# Antibody mutations at the surface of an electron transfer flavoprotein domain

The target is an electron transfer flavoprotein alpha/beta-subunit N-terminal domain-containing protein from Pseudomonadota. The binder is an antibody Fv. All structures are modeled, so every binding effect is a prediction rather than a measurement.

Target sequence: MKKQILVIAKCNKVEALRVGVGLTLLNDAVQIDVLGGIEDSPEIREQLEVVDFAEIPYALLDESASAYSRLAADVLRADVVYVI

Starting Fv: VH: QVQLQESGPGLVKPSETLSLTCTVSGGSISSSSSIWGWIRQPPGKGLEWIGSILHSGETRYNPSLKSRVTISVDTSKNQFSLKMNSMTAADTAVYYCARKDYDSNFYGSETHGGWLAYWGQGTLVTVSS VL: QSALTQPPSVSGAPGQRVAISCTGSSATIGYGNVVHWYQQLPRTAPKLLIYGNSKRPSGVPDRFSGSQSGTSASLVITGLQPEDEADYFCQSTDMFLRIRVFGTGTKVTVL

Predicted starting complex, target first:
Amino acid sequence: MKKQILVIAKCNKVEALRVGVGLTLLNDAVQIDVLGGIEDSPEIREQLEVVDFAEIPYALLDESASAYSRLAADVLRADVVYVI
Amino acid sequence: QVQLQESGPGLVKPSETLSLTCTVSGGSISSSSSIWGWIRQPPGKGLEWIGSILHSGETRYNPSLKSRVTISVDTSKNQFSLKMNSMTAADTAVYYCARKDYDSNFYGSETHGGWLAYWGQGTLVTVSS
Amino acid sequence: QSALTQPPSVSGAPGQRVAISCTGSSATIGYGNVVHWYQQLPRTAPKLLIYGNSKRPSGVPDRFSGSQSGTSASLVITGLQPEDEADYFCQSTDMFLRIRVFGTGTKVTVL
Repeated sequence: MKKQILVIAKCNKVEALRVGVGLTLLNDAVQIDVLGGIEDSPEIREQLEVVDFAEIPYALLDESASAYSRLAADVLRADVVYVI
Repeated sequence: QVQLQESGPGLVKPSETLSLTCTVSGGSISSSSSIWGWIRQPPGKGLEWIGSILHSGETRYNPSLKSRVTISVDTSKNQFSLKMNSMTAADTAVYYCARKDYDSNFYGSETHGGWLAYWGQGTLVTVSS
Repeated sequence: QSALTQPPSVSGAPGQRVAISCTGSSATIGYGNVVHWYQQLPRTAPKLLIYGNSKRPSGVPDRFSGSQSGTSASLVITGLQPEDEADYFCQSTDMFLRIRVFGTGTKVTVL
């Protein structure tokens, strides 16, 4: 049975992006929510390139009310949540 | 600005292989954050994604076409290519190359990603004996 | 491949409002993916019109707006102009197959 997976990228964003890509190998739907924006580093750019190429949606969430509402909605839709 | 141009034969016989090349100018095919793709449009009909390629050579294909399609990149010529085997009349279409970009500094509550398109002009490929 | 469903055509007089629907499924719209819109003028390549459900690239007039609700998206053109006569396609991603899917296309006619 296909699952709806949420990966919340909080502390180790490179690892969170990498995990998100790996989780698609079983044909599960993956959403990545990145908290606090994203660093401009070669390692992050490479991982975002892979995420984007794999057609995995991601959101760069600031601390606005709408960003918190989006995060809450994503949690409620998910069957499985990872926080990384 | 980045510009894309398709080239290749406009006529292909049934069962033969289509070979198209997209030449990129005004930018480098090796630039990070860029994904290169092929899309086709049968006359009077909608658009169909064929596949995409990274500068590294990694590819993804539409599952309905995957068995017949090869996309490749030649970074030294600033080109990427489409090869599609076993052509039939149903494959008659305008073929487009395109570039997808993303903006890593995009903030808010909305999903980041998708197609920020530079499109080539398209080239009509007719499959006819 | 599943396509996103659009009405085949809509029409309006200059200055009027037209709306184009784009209907998907739970896999294609509203799962955290986004809808983009392309304008295709006669005999030309598609051109990005709206991205990320509702955002306009530079150079696109503010009379074009997009929105998403449930498993559907909408493109609205206010103040319809003769140059808006074109085909319009929505596009999303199937979240399980991870493929790009396009709408069936809508021809806008300016009366």

The site spans a helix bearing E49, D52 and F53, a loop containing E55 and P57, the strand from Y58 to L60, and a second helix bearing R70. Antibody residues carry HC (heavy chain) or LC (light chain) and are numbered sequentially along each chain; unprefixed residues belong to the target. Each mutant is built on and compared with the reference, the best design so far.

## The acidic patch and CDR-H3

Here HC S109K, HC G113D, LC R98K and LC R100V together lower predicted binding sharply. LC V100 gives up the arginine's salt bridge to E55, LC K98 also leaves E55, and HC D113 brings a like charge close to it. HC K109 stops packing against S66 and A67, and HC K100 loses its bonds to D52. Removing positive charge near E55 while adding negative charge is a plausible cause.

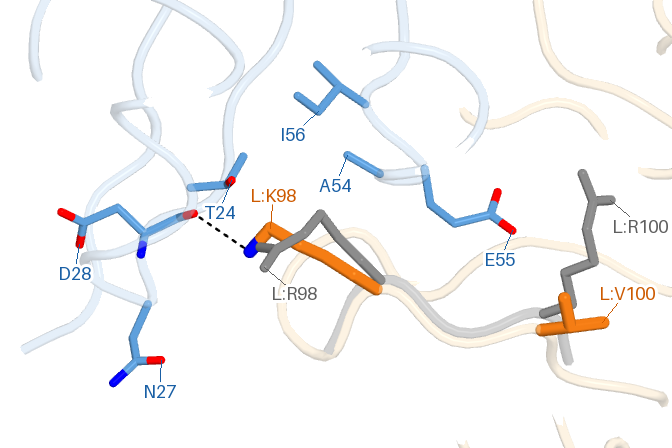
LC R98K and LC R100V near target T24, D28, A54 and E55, with old side chains gray, new ones orange and target residues blue. Each close-up shows one of several predicted models, with close polar atoms joined by dashes; a bond that most other predictions lack is treated as absent in the text.

The HC Y102R, HC T111Y mutant should bind the target more avidly than the reference. The tyrosine at HC 102 only packs on D52, whereas arginine adds a salt bridge and reaches L48. HC Y111 trades threonine's hydrogen bond to R70 for bonds to Q31 and D74, and its ring lies against A59 and R70. Either change could explain the gain, and both enter the reference.

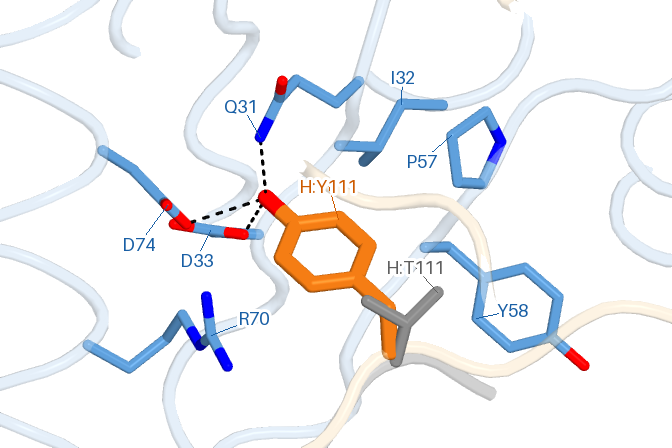
HC T111Y among target Q31, D33, P57, R70 and D74.

## CDR-H3 along the target strand

Following HC I35L, HC Y107V, HC S109N and HC H112W, the target is expected to be bound less well. HC L35 and HC W112 keep the main contacts of their predecessors, and HC N109 adds hydrogen bonds to D62, S64 and S66. The short HC V107, however, no longer reaches G37. Extra hydrogen bonds evidently do not guarantee a better prediction.

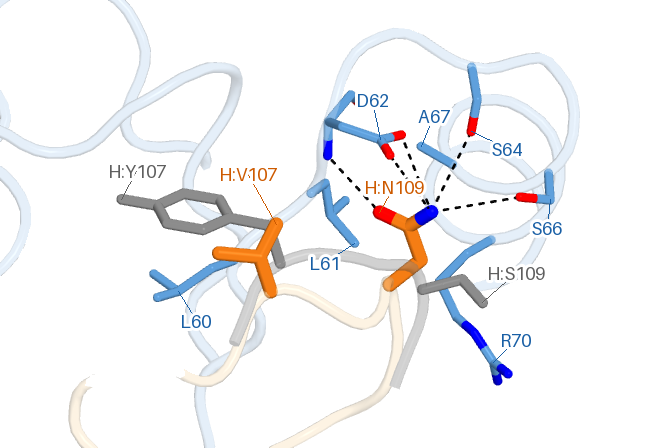
HC S109N and HC Y107V beside target L60, D62, S64, S66 and R70.

Computed affinity following HC I35L, HC E58Y, HC R102D and HC G108R turns out much lower. HC Y58 and HC L35 still pack on F53, but HC D102 cannot pair with the equally negative D52. HC R108 loses the glycine's backbone hydrogen bonds to L60 and D62. Both losses probably matter.

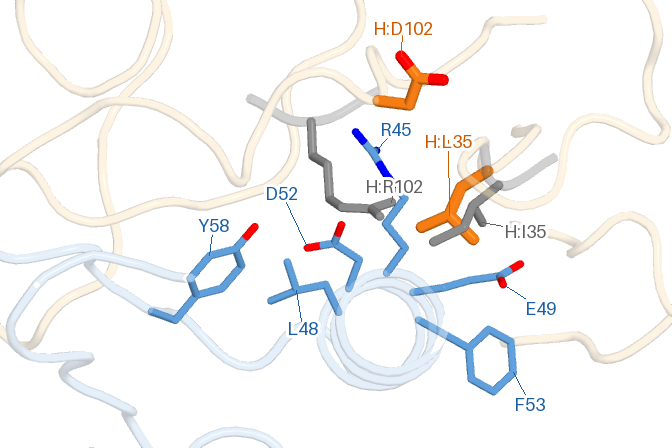
HC I35L and HC R102D facing target L48, E49, D52 and F53.

The HC H112Q, LC G32V variant's modeled affinity is about the same as that of the reference, which stays in place. Glutamine keeps the backbone hydrogen bond to Y58, a contact that needs no particular side chain, but drops the packing on A59. LC V32 packs on P57, which glycine only grazes.

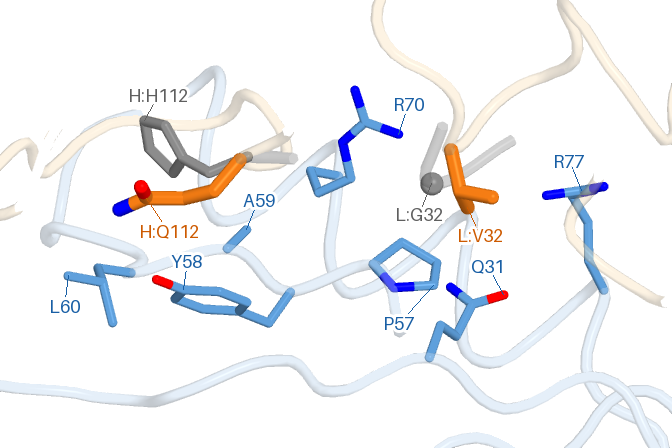
HC H112Q and LC G32V around target P57, Y58 and A59.

Here HC S109G with LC G32V keeps predicted binding roughly steady, and neither is retained. HC G109 gives up packing on A67, yet its backbone still bonds to R70 and now also to L60. LC V32 packs on Q31 and P57. Small gains and losses may cancel.

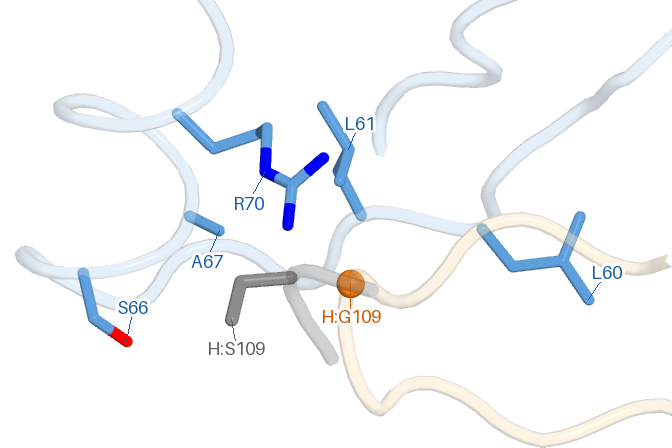
HC S109G near target L60, A67 and R70.

## The helix face and CDR-L1

The mutant combining HC S32G, HC K100N, HC G114K and LC Y31F should bind more tightly than the reference. HC N100 abandons the lysine's salt bridges to D52 and E55, while HC K114 packs on both and pairs with E55. In effect, the positive charge moves to a new position. LC F31 keeps the ring against R77 and adds Q4, while HC 32 only skims E49 before and after. No single mutation can take the credit, and all four are carried forward.

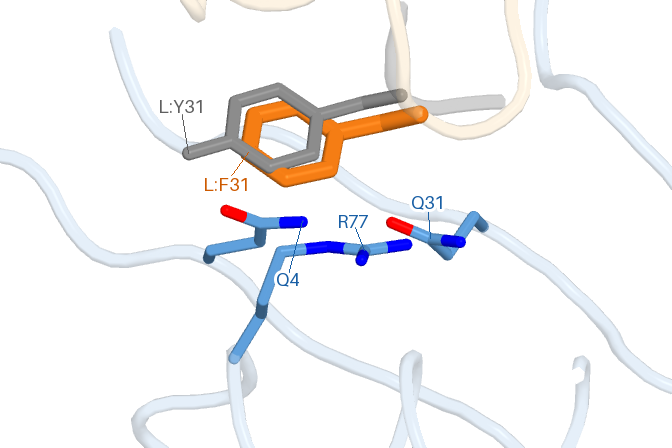
LC Y31F with target Q4, Q31 and R77.

## The tip of CDR-H3

Following HC F106M and HC G108R, the target is predicted to be bound far more weakly. HC 106 makes little contact as either residue. HC R108 packs on D62 but forfeits the backbone bonds to L60 and D62, and neighboring HC Y107 lets go of G37 and I38. Glycine may permit a close approach or a backbone conformation that arginine cannot match.

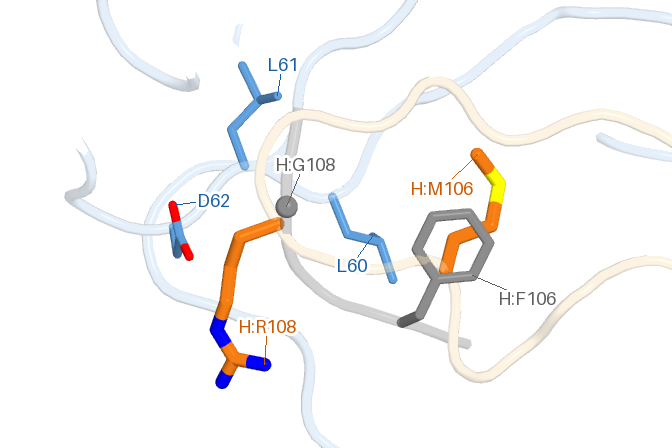
HC G108R and HC F106M near target L60, L61 and D62.

Modeled affinity following HC G108K and LC N33W is much lower. The tryptophan gains packing on E55, I56 and P57, where asparagine only brushes P57. Lysine at HC 108, like arginine, loses the backbone bonds to L60 and D62, and the new packing apparently cannot compensate.

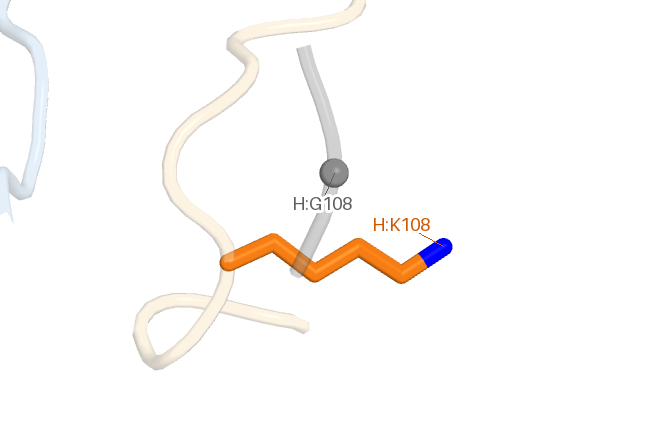
HC G108K, with the reference laid onto the mutant pose and no target residue near enough to draw.

The variant with HC R60Y, HC Y107A, HC G108L and LC G32T appears, by prediction, to have far less affinity than the reference. Its placement on the target is too uncertain for new contacts to be read. The replaced residues include the arginine on F53 and A54, the tyrosine on G37 and, again, the glycine at HC 108.

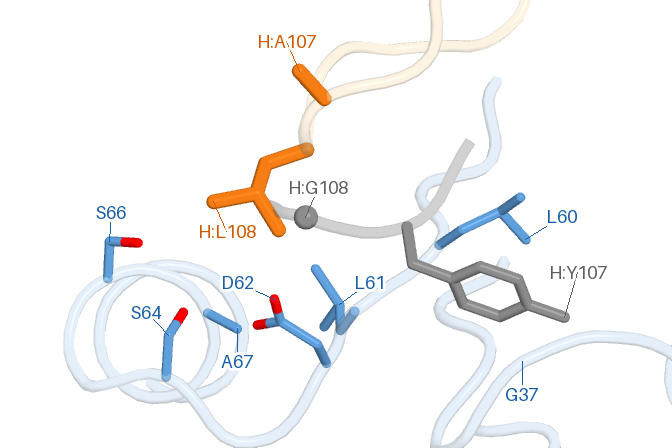
HC G108L and HC Y107A with target G37, L60, L61 and D62.

Here HC S109G with LC F31P greatly lowers predicted binding. This time HC G109 loses the bond to R70 as well as serine's contacts with S66 and A67. LC P31 leaves Q4 and engages R70 instead. Because HC S109G was tolerated earlier, the rigid proline or the changed background may be responsible.

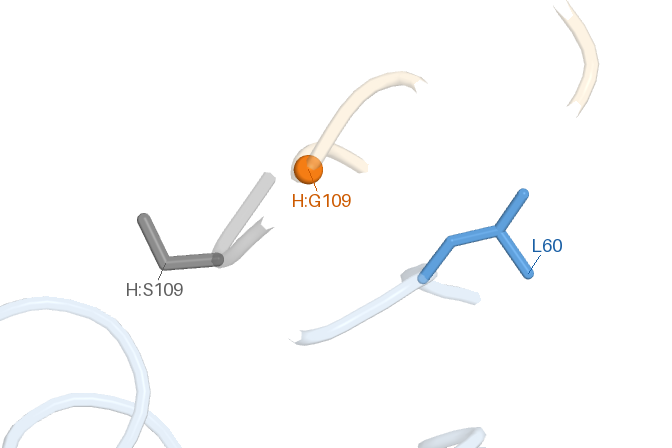
HC S109G near target L60, with the reference laid onto the mutant pose.

The mutant carrying HC Y107G, HC S109G, HC Y111R and LC R100K should bind less avidly than the reference. LC K100 preserves the salt bridge to E55. HC R111 loses the tyrosine's broad packing and its hydrogen bonds to Q31, D33 and D74, perhaps because nearby R70 repels it. HC G107 releases G37 and I38, and HC G109 bonds to L60 instead of S66 and R70.

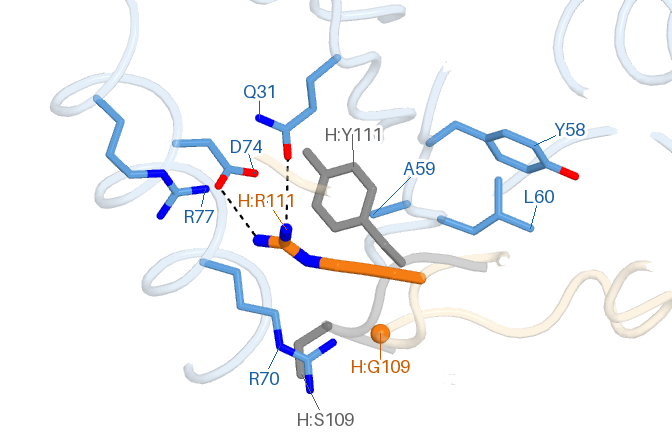
HC Y111R and HC S109G with target Q31, Y58, A59, L60, R70 and D74.

## CDR-H2 and the flanking contacts

Following HC E58D and HC H112Q, binding is expected to weaken. The shorter HC D58 still packs on F53, and HC Q112 keeps its backbone bond to Y58 while losing histidine's contact with L60. These modest changes do not clearly explain the decline, especially as HC H112Q was tolerated in an earlier pairing.

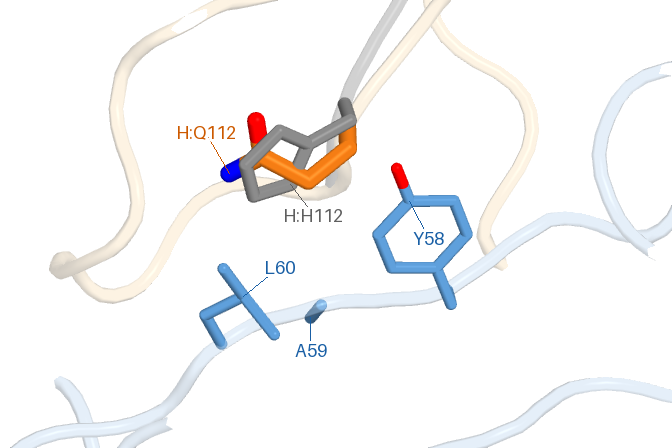
HC H112Q beside target Y58, A59 and L60.

Computed affinity following HC I53M and LC F96L turns out lower. HC 53 hardly reaches F53 in either form. LC L96 makes a backbone bond to K2 but loses the ring's packing on K2, D28 and A29, suggesting that phenylalanine covers this edge better. HC Y111 also loses its bond to D33.

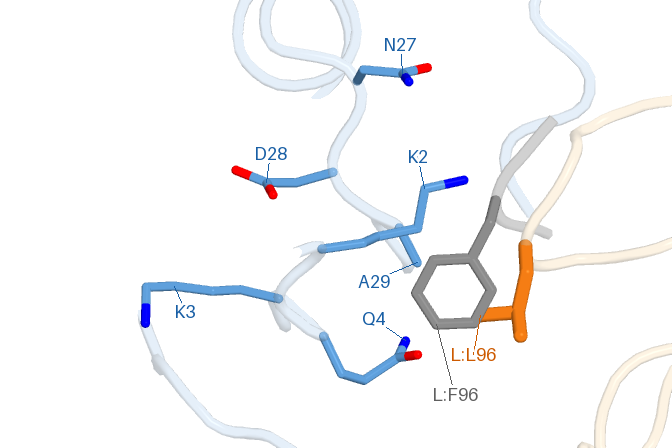
LC F96L near target K2, D28 and A29.

The HC N105E, HC S109G variant's predicted affinity falls below that of the reference. Asparagine at HC 105 hydrogen-bonds to Y58 and packs on L60, whereas glutamate finds no lasting partner, possibly because the surrounding surface is acidic. HC G109 bonds to L60 and R70 through its backbone but loses S66 and A67.

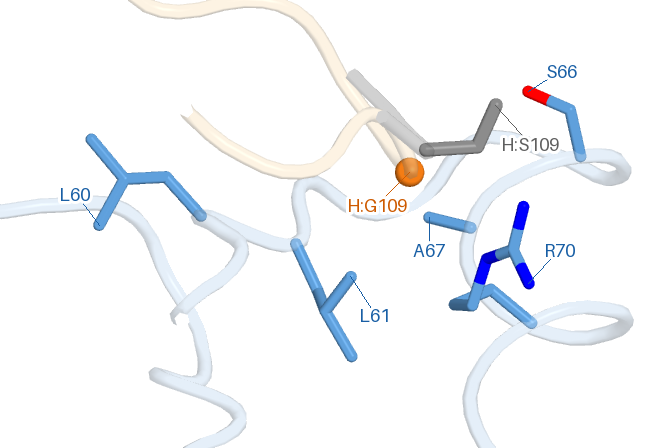
HC S109G among target L60, S66, A67 and R70.

Here HC G32K, HC R60W, HC R102N and LC F96Y lower modeled binding substantially. HC N102 reduces the salt bridge with D52 to a hydrogen bond and loses Y58. HC W60 keeps F53 but not A54, LC Y96 retains only A29, and HC K32 stays marginal to E49. Lost charge pairing and thinner packing probably combine.

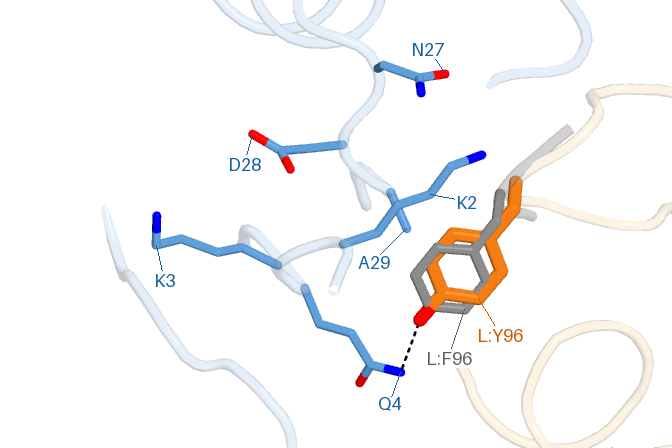
LC F96Y beside target K2, D28 and A29.

## What the target wants from a binder

The best design carries HC S32G, HC K100N, HC Y102R, HC T111Y, HC G114K and LC Y31F. It is predicted to bind far better than the starting Fv, with a confidently modeled interface.

Final Fv: VH: QVQLQESGPGLVKPSETLSLTCTVSGGSISSGSSIWGWIRQPPGKGLEWIGSILHSGETRYNPSLKSRVTISVDTSKNQFSLKMNSMTAADTAVYYCARNDRDSNFYGSEYHGKWLAYWGQGTLVTVSS VL: QSALTQPPSVSGAPGQRVAISCTGSSATIGFGNVVHWYQQLPRTAPKLLIYGNSKRPSGVPDRFSGSQSGTSASLVITGLQPEDEADYFCQSTDMFLRIRVFGTGTKVTVL

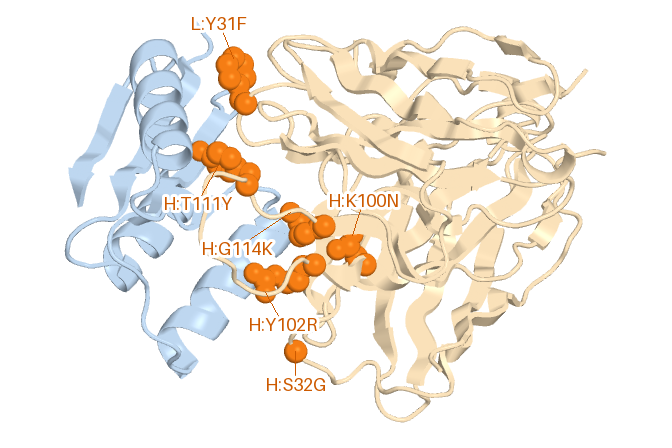
The final complex, with the target pale blue, the binder pale orange and side chains that differ from the start as orange spheres.

The predictions favor positive side chains at the acidic patch: HC R102 against D52, and HC K114, LC R98 and LC R100 around E55. Beside it, HC I35, HC L54, HC E58 and HC R60 pack around F53.

Along the strand, they favor backbone pairing by HC G108 and HC H112, with small polar side chains at HC 105 and HC 109. Tyrosine suits HC 107 and HC 111, where it both packs and hydrogen-bonds, and phenylalanine suits the edges at LC 31 and LC 96.

The predictions argue against placing acidic residues near D52 or E55 and against stripping away the aromatic rings. Above all, they favor glycine at HC 108: although it is never changed alone, every mutant that replaces it is predicted to bind far worse.